How does a small helical protein hold on to a surface where oily and polar groups lie side by side? The site on this target, a DUF5622 domain-containing protein from Thermoprotei, spans helices and strands and mixes aromatic rings and aliphatic side chains with asparagines and lysines. A binder has to cover the nonpolar parts while compensating any polar group that it takes away from water. Every structure and every effect on binding described here comes from computation, and none has been measured.

Target sequence: MGNNKPGNGKIRIRVTREILEKLNSILHEFLPSIYSYNNLIKGEKYYLKPVHIVSRKLPSGSTVKYYYYGRYWYKIEKNNKNIKWIYLGKEKPSPSLPDPPENPLEGLVVKKIDDGNMVELVIASEELFRKLYDKFFQR

Starting minibinder, 85 residues: MEARERFAERIKRLIDQLANEEITFEELARQFRAAFAAFRRDAPDDPLFSSSTFRSLVSRLSSSISSDPNALQMALFQMLRLLRQ

Co-folded model of the target and the binder:
């Protein structure tokens, strides 16, 4: 008798880097809406990004990058010649801001290892998986 | 028309790289200038070269003086749209 454990709702798939073209095609549909949103709020010192990137160094010496797709807030601080991006998280930082557009990739993580042609997709829900499956495997 | 599509594909790649933070603003301008030079070489008589909108976008995207990724992305999308109309 097999058991599915609660808390294992994420779907992990190893695919070739070729899938990134299809991922970027989906992202392309969203990008104009997020850039219009950022233009609307540009006086507020906040900025919304469709991806948050985290780098890790493995014990093997390889670098792994995690690309978190969604809606990620940053604060822009300027000093003289430098711009500093301060990550604020996933929550809208002020209730006075308009609600941000939805990201069709929200809940997707792409794990890239610098020495391979494979990537790992970590997909937060079955609903997102079904949506992405149609796009990834349609001609 | 084939030269336009090759140029458009390079613009699409720049959009992707900038959105995924895989390219600096300086490198984006450098790669754009290289892509534009190739387009000009491949299709020197393209009527786009007479368009003031096109020339304005080329000027903005060739500059390494930008601190606004939103403005750069909007310009890249405008260029892509113009190339694929």
């Amino acid at each position: 008798m097999g058991n599915n454990k609660p808390g294992n709702g994420k779907i992990r798939i190893r695919v070739t880097r070729e899938i990134l073209e299809k991922l970027n095609s989906i992202l392309h549909e969203f990008l104009p809406s997020i850039y219009s949103y950022n233009n609307l709020i540009k006086g507020e010192k906040y900025y919304l990004k469709p991806v948050h990137i985290v780098s890790r160094k493995l014990p093997s010496g390889s670098t792994v990058k995690y690309y978190y797709y969604g809606r990620y807030w940053y604060k822009i601080e300027k000093n003289n010649k430098n711009i500093k991006w301060i990550y604020l998280g996933k929550e809208k930082p002020s209730p006075s801001l308009p609600d941000p557009p939805e990201n069709p990739l929200e809940g997707l993580v792409v794990k890239k290892i610098d020495d391979g042609n494979m990537v790992e997709l970590v997909i937060a829900s079955e609903e997102l998986f079904r949506k992405l499956y149609d796009k990834f495997f349609q001609r | 028309m084939e030269a336009r599509e090759r140029f458009a594909e390079r613009i699409k790649r720049l959009i992707d790289q900038l959105a995924n933070e895989e390219i600096t603003f300086e490198e984006l301008a450098r790669q754009f200038r290289a892509a534009f030079a190739a387009f000009r070489r491949d299709a020197p008589d393209d009527p786009l070269f007479s368009s003031s909108t096109f020339r304005s976008l080329v000027s903005r995207l060739s500059s390494s003086i930008s601190s606004d990724p939103n403005a750069l992305q909007m310009a890249l999308f405008q260029m892509l749209r113009l190339l694929r109309q």

In the starting model, the binder's first helix lies against target Asn24, His28 and Leu31 and reaches Tyr69. The loop after it presents glutamates to target Lys49 and Lys112, and the fourth helix covers the area around target Tyr35. Each mutant is made from, and compared with, the parent sequence, meaning the best design so far.

With valine in place of binder Ile65, the modelled interface is essentially unchanged. Neither side chain keeps a steady contact with the target from this loop position, which probably explains why losing a carbon matters so little. The parent sequence keeps isoleucine.

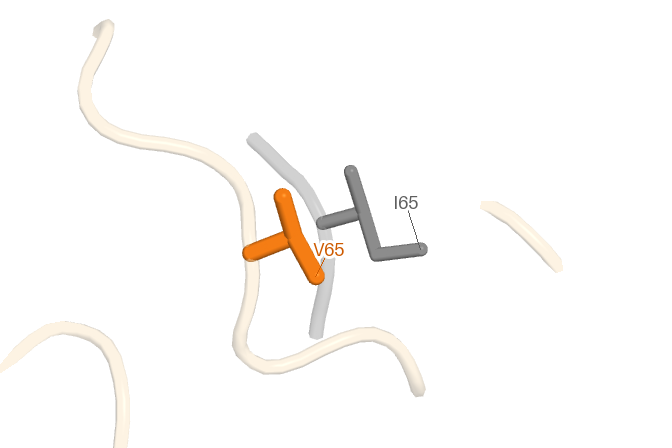
Valine in place of Ile65, with the old side chain gray and the new one orange; target residues, blue in close-ups, are too distant to appear here. Dashes in these pictures mark polar contacts in a single prediction; the text follows the consensus of the predictions, so the two can differ.

Leucine in place of Ile15 makes the modelled interface deteriorate sharply. In the parent sequence, this first-helix isoleucine rests against target His28, whereas the mutant cannot be placed reliably on the target. The side chains are isomers, so the position of the branch may matter more than hydrophobicity alone. Ile15 stays.

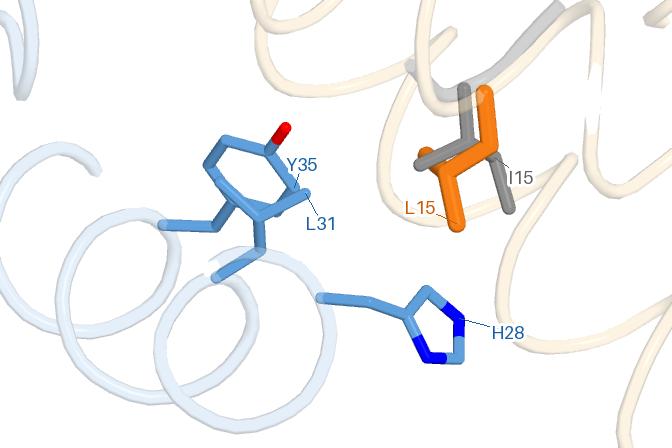
Leucine in place of Ile15, with target His28, Leu31 and Tyr35.

With tryptophan in place of Met74, in the fourth helix, the modelled interface deteriorates greatly. Methionine only grazes target Tyr35, while the indole lies against both Pro32 and Tyr35. Binder Asn70 gains contact with target Asn38, and binder Gln73 trades its hydrogen bond to target Tyr35 for one to Tyr47. The bulky ring may win its contacts by displacing its neighbours, and it is not kept.

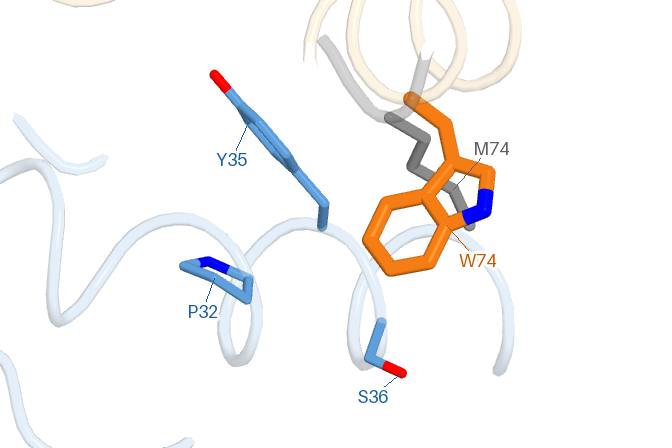
Tryptophan in place of Met74, beside target Pro32, Tyr35 and Ser36.

Aspartate in place of Phe77 causes the modelled interface to deteriorate severely. From the fourth helix, the phenyl ring spreads over target His28, Leu31, Pro32 and Tyr35; the mutant has no dependable bound arrangement. A short carboxylate, costly to strip of water, seems a poor cover for this largely nonpolar patch.

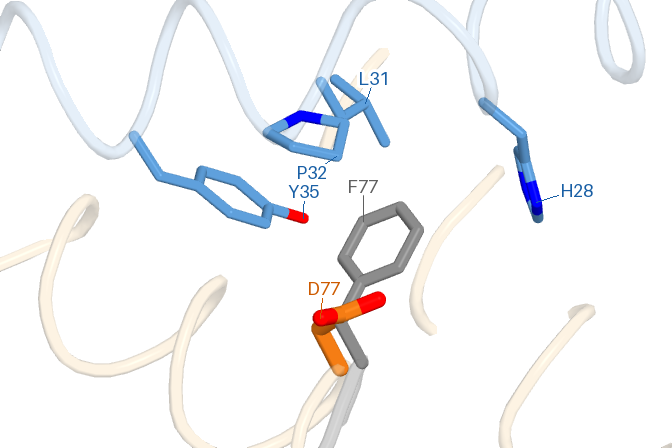
Aspartate in place of Phe77, with target His28, Leu31, Pro32 and Tyr35.

With tyrosine in place of Phe77, the modelled interface also deteriorates by a wide margin. The ring that meets target Leu31, Pro32 and their neighbours survives, yet the binder's placement becomes uncertain. The added hydroxyl may lack room or a hydrogen-bond partner. Phenylalanine remains.

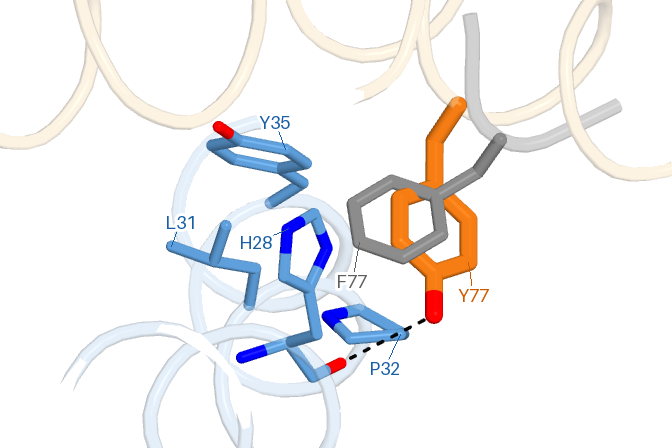
Tyrosine in place of Phe77, with target His28, Leu31, Pro32 and Tyr35.

Threonine in place of Asp16, in the first helix, improves the modelled interface. Aspartate touches target Asn24 and hydrogen-bonds to His28; threonine keeps only the bond to His28. Elsewhere, binder Met74 settles against target Tyr35, and binder Asn20 loses its hydrogen bond to target Asn24. A neutral hydroxyl may satisfy the histidine at a lower desolvation cost than a carboxylate does. This mutant becomes the parent sequence.

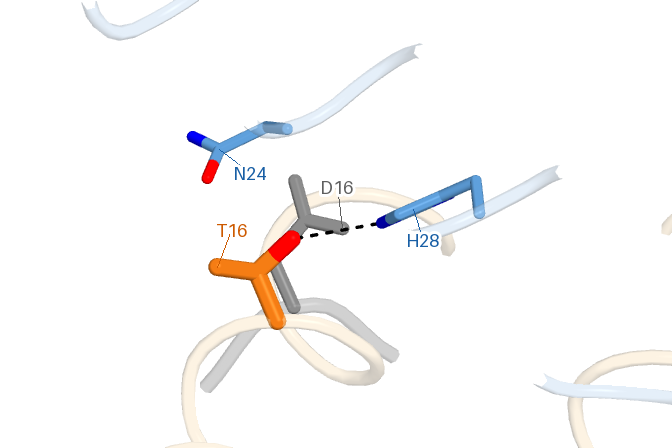
Threonine in place of Asp16, near target Asn24 and His28.

Serine in place of Ala37 leaves the modelled interface about where it was. This second-helix position makes no lasting contact with the target in either form, so the hydroxyl presumably has nothing to contribute there. The mutation is not carried forward.

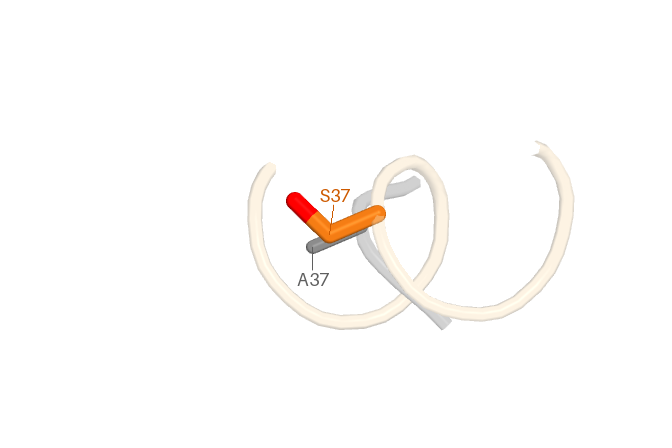
Serine in place of Ala37, with no target residue near enough to draw.

With glycine in place of Asn20, the modelled interface deteriorates drastically. At the end of the first helix, asparagine leans on target Tyr67 and hydrogen-bonds to Tyr69, while the glycine mutant yields no trustworthy complex. Removing the side chain forfeits those interactions and may also loosen the helix, so the parent sequence stands.

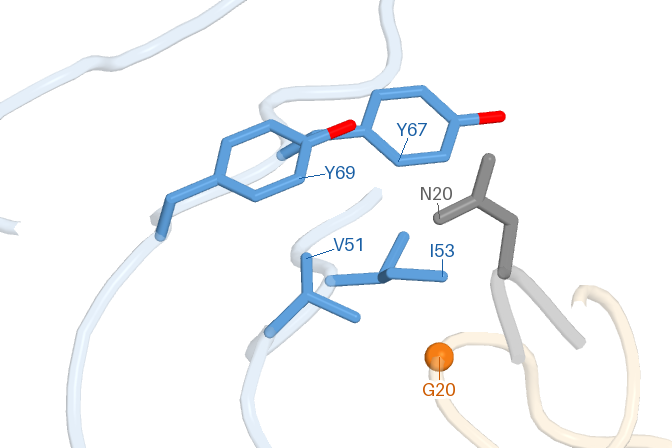
Glycine in place of Asn20, with target Val51, Ile53, Tyr67 and Tyr69.

The next mutant has arginine in place of binder Glu21, and the modelled interface deteriorates steeply. The loop glutamate forms a salt bridge with target Lys49 and lies against Ile53. With arginine, no binding geometry can be assigned with confidence. Putting a longer, positive side chain beside the lysine probably turns attraction into repulsion. Glutamate is retained.

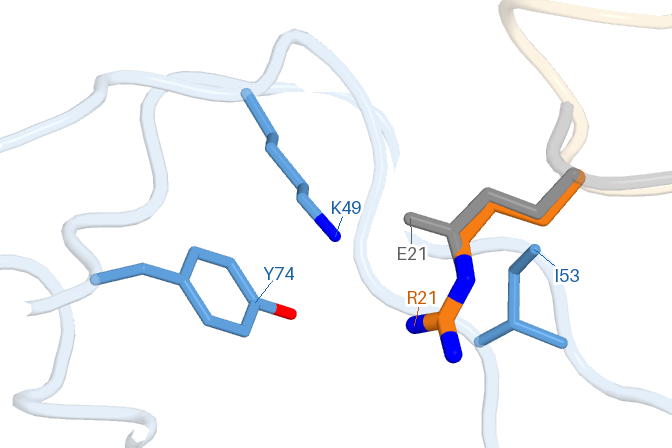
Arginine in place of Glu21, laid onto the earlier design's pose, with target Lys49, Ile53 and Tyr74.

Aspartate in place of Phe77, now in the parent sequence carrying Thr16, again makes the modelled interface deteriorate greatly. Phenylalanine covers target Leu31, Pro32 and Tyr35, but aspartate scarcely reaches Pro32. Binder Asn70 also loses its hydrogen bond to target Tyr47. The gain in the first helix apparently cannot make up for uncovering this patch, and Phe77 stays.

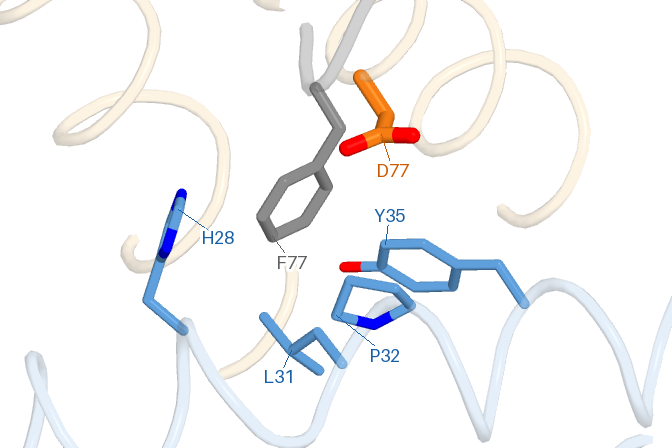
Aspartate in place of Phe77 in the Thr16 background, with target His28, Leu31, Pro32 and Tyr35.

With glutamine in place of Glu22, the modelled interface deteriorates. This loop glutamate rests on target Tyr67, hydrogen-bonds to it and pairs with Lys112; glutamine only brushes both. Binder Asn20 regains its bond to target Asn24, without offsetting the loss. Since the amide has nearly the same shape, charge is the likely difference. Glu22 is kept.

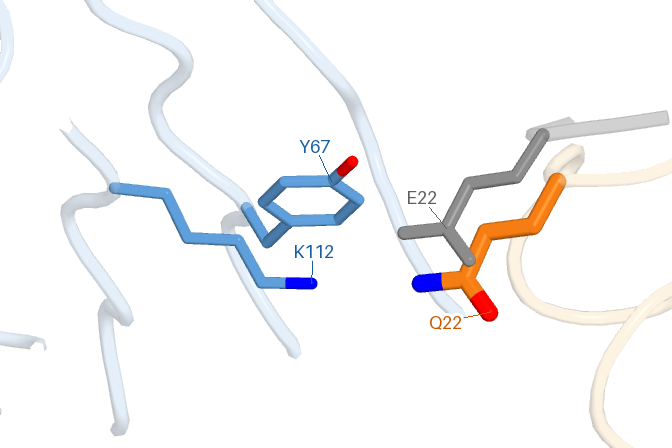
Glutamine in place of Glu22, beside target Tyr67 and Lys112.

When the fourth helix carries aspartate in place of Asn70, the modelled interface deteriorates. Both residues sit against target Tyr35 and Tyr47 and hydrogen-bond to Tyr47, but only asparagine bonds to the backbone of Tyr35. Its amide can donate a hydrogen to a backbone carbonyl, as a carboxylate cannot, which plausibly accounts for the result.

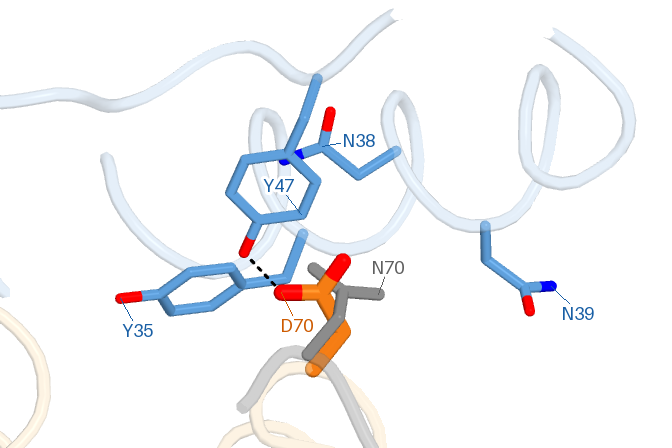
Aspartate in place of Asn70, with target Tyr35, Asn38, Asn39 and Tyr47.

Methionine in place of Asn70 likewise makes the modelled interface deteriorate. The longer chain lies along target Asn38, Asn39, Lys42 and Tyr47, and binder Asn20 recovers its bond to target Asn24. However, the hydrogen bonds to target Tyr47 and the Tyr35 backbone are gone. Both replacements lose the backbone bond, suggesting that it is worth more than the new packing. Asn70 remains.

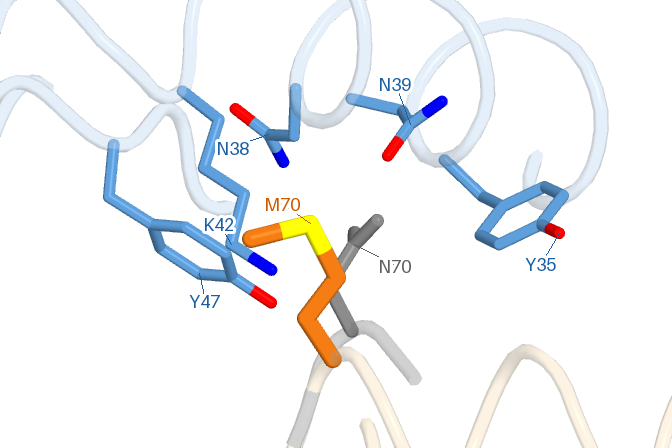
Methionine in place of Asn70, with target Tyr35, Asn38, Asn39, Lys42 and Tyr47.

With asparagine in place of Thr16, the modelled interface deteriorates. Asparagine touches target Asn24 but gives up the hydrogen bond to His28. Binder Asn20 bonds to target Asn24 again, while binder Met74 slips off target Tyr35. Neutrality alone thus seems insufficient: threonine may be favored because it is uncharged and also reaches the histidine. It stays in the parent sequence.

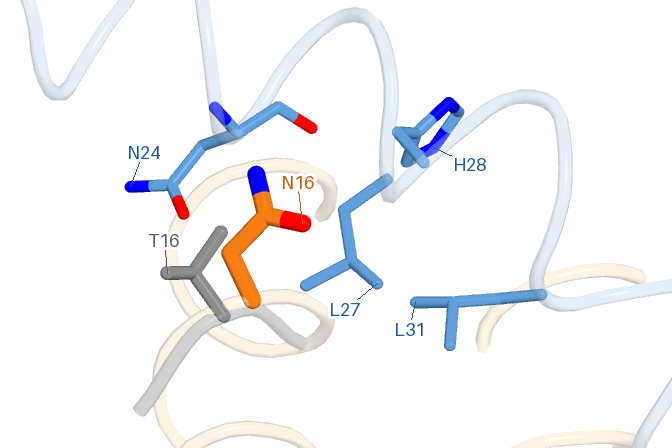
Asparagine in place of Thr16, with target Asn24, Leu27, His28 and Leu31.

Serine in place of Met74 causes the modelled interface to deteriorate. Both side chains contact target Tyr35, but in the mutant binder Asn70 loses its hydrogen bond to target Tyr47 and gains one to Asn39. As with tryptophan, a change of size here may disturb nearby polar contacts, although the cause is not clear. Methionine is retained.

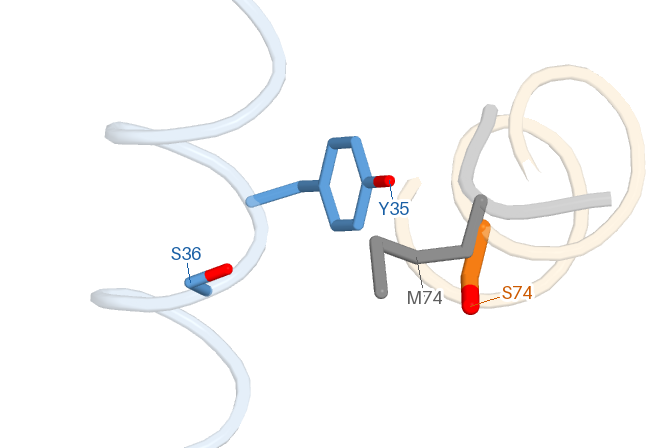
Serine in place of Met74, near target Tyr35 and Ser36.

With histidine in place of Asn20, the modelled interface improves. Histidine, like asparagine, lies against target Tyr67 and hydrogen-bonds to Tyr69, while binder Ala19 draws away from target Leu31. These contacts do not explain the gain, though an imidazole might fit among tyrosine rings better than an amide does. The mutation joins Thr16 in the new parent sequence.

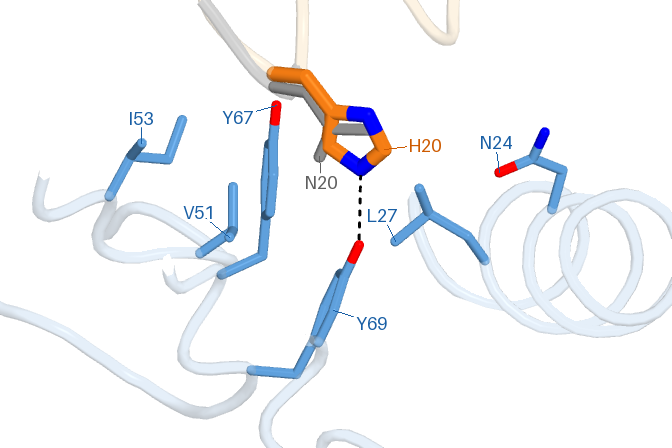
Histidine in place of Asn20, with target Asn24, Leu27, Val51, Ile53, Tyr67 and Tyr69.

Valine in place of Ala19 makes no appreciable difference to the modelled interface. From the first helix, alanine just skims target Leu31, Tyr35 and Val51, whereas valine presses against Leu31 and Pro50. The closer fit may be offset by valine's lower preference for helices. Alanine is kept.

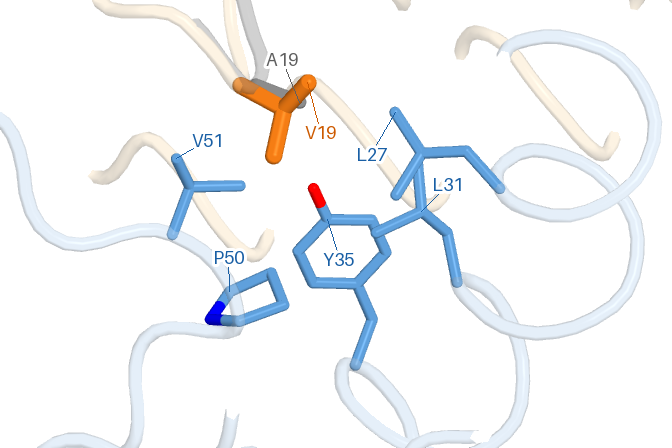
Valine in place of Ala19, with target Leu27, Leu31, Tyr35, Pro50 and Val51.

Given methionine in place of Gln73, the modelled interface deteriorates. This fourth-helix glutamine both touches target Tyr35 and hydrogen-bonds to it; methionine preserves only the packing. Binder Asn70 also loses a bond to target Asn38, and binder Phe77 comes away from target Tyr35. The amide may help to position the whole helix, and the parent sequence retains it.

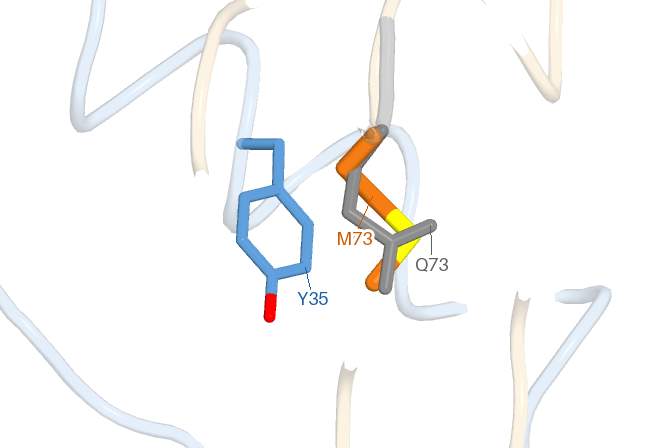
Methionine in place of Gln73, beside target Tyr35.

With leucine in place of Phe77, the modelled interface deteriorates. Leucine still meets target Pro32 and Tyr35 but no longer reaches Leu31, and binder Met74 loses contact with target Asn39. The setback is milder than those from aspartate or tyrosine in earlier parent sequences, consistent with a side chain that is suitably nonpolar but too small. The mutation is dropped.

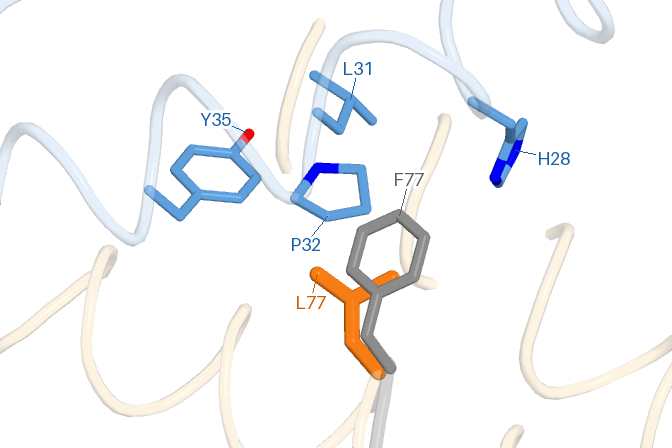
Leucine in place of Phe77, with target His28, Leu31, Pro32 and Tyr35.

The best design overall carries threonine in place of Asp16 and histidine in place of Asn20. Its modelled interface is greatly improved over that of the starting design and is predicted with confidence.

Final sequence: MEARERFAERIKRLITQLAHEEITFEELARQFRAAFAAFRRDAPDDPLFSSSTFRSLVSRLSSSISSDPNALQMALFQMLRLLRQ

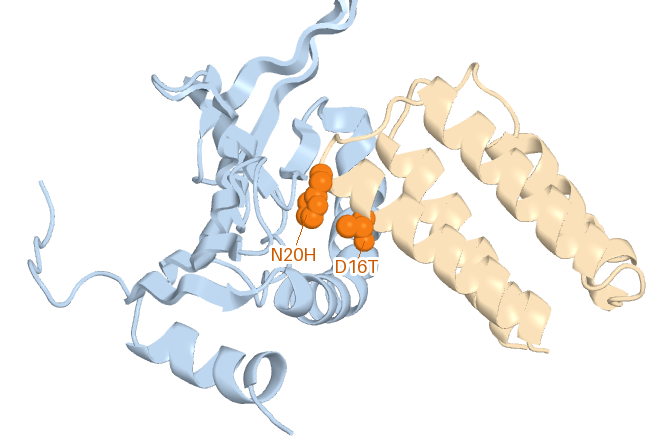
The whole final complex, with the target pale blue, the binder pale orange and the changed side chains, Thr16 and His20, as orange spheres.

The predictions favor a binder that engages this target through its first helix, the following loop and its fourth helix. In the first helix, they favor isoleucine at position 15 against target His28, a small neutral hydrogen-bonding partner for that histidine at 16, and histidine at 20 beside target Tyr67 and Tyr69. In the loop, they favor carboxylates: binder Glu21 for target Lys49, and binder Glu22 for target Tyr67, with a salt bridge to Lys112 seen in earlier models.

In the fourth helix, the predicted preference is for amides at 70 and 73 that hydrogen-bond to target Tyr35, methionine over tryptophan or serine at 74, and phenylalanine at 77 across target Leu31, Pro32 and Tyr35. Conservative mutations away from the site bring no modelled benefit, nor does valine at 19. The changes to avoid are altered branching at 15, glycine at 20, neutralized or reversed charge in the loop, polar or smaller side chains at 77, and nonpolar replacements that give up the hydrogen bonds to target Tyr35.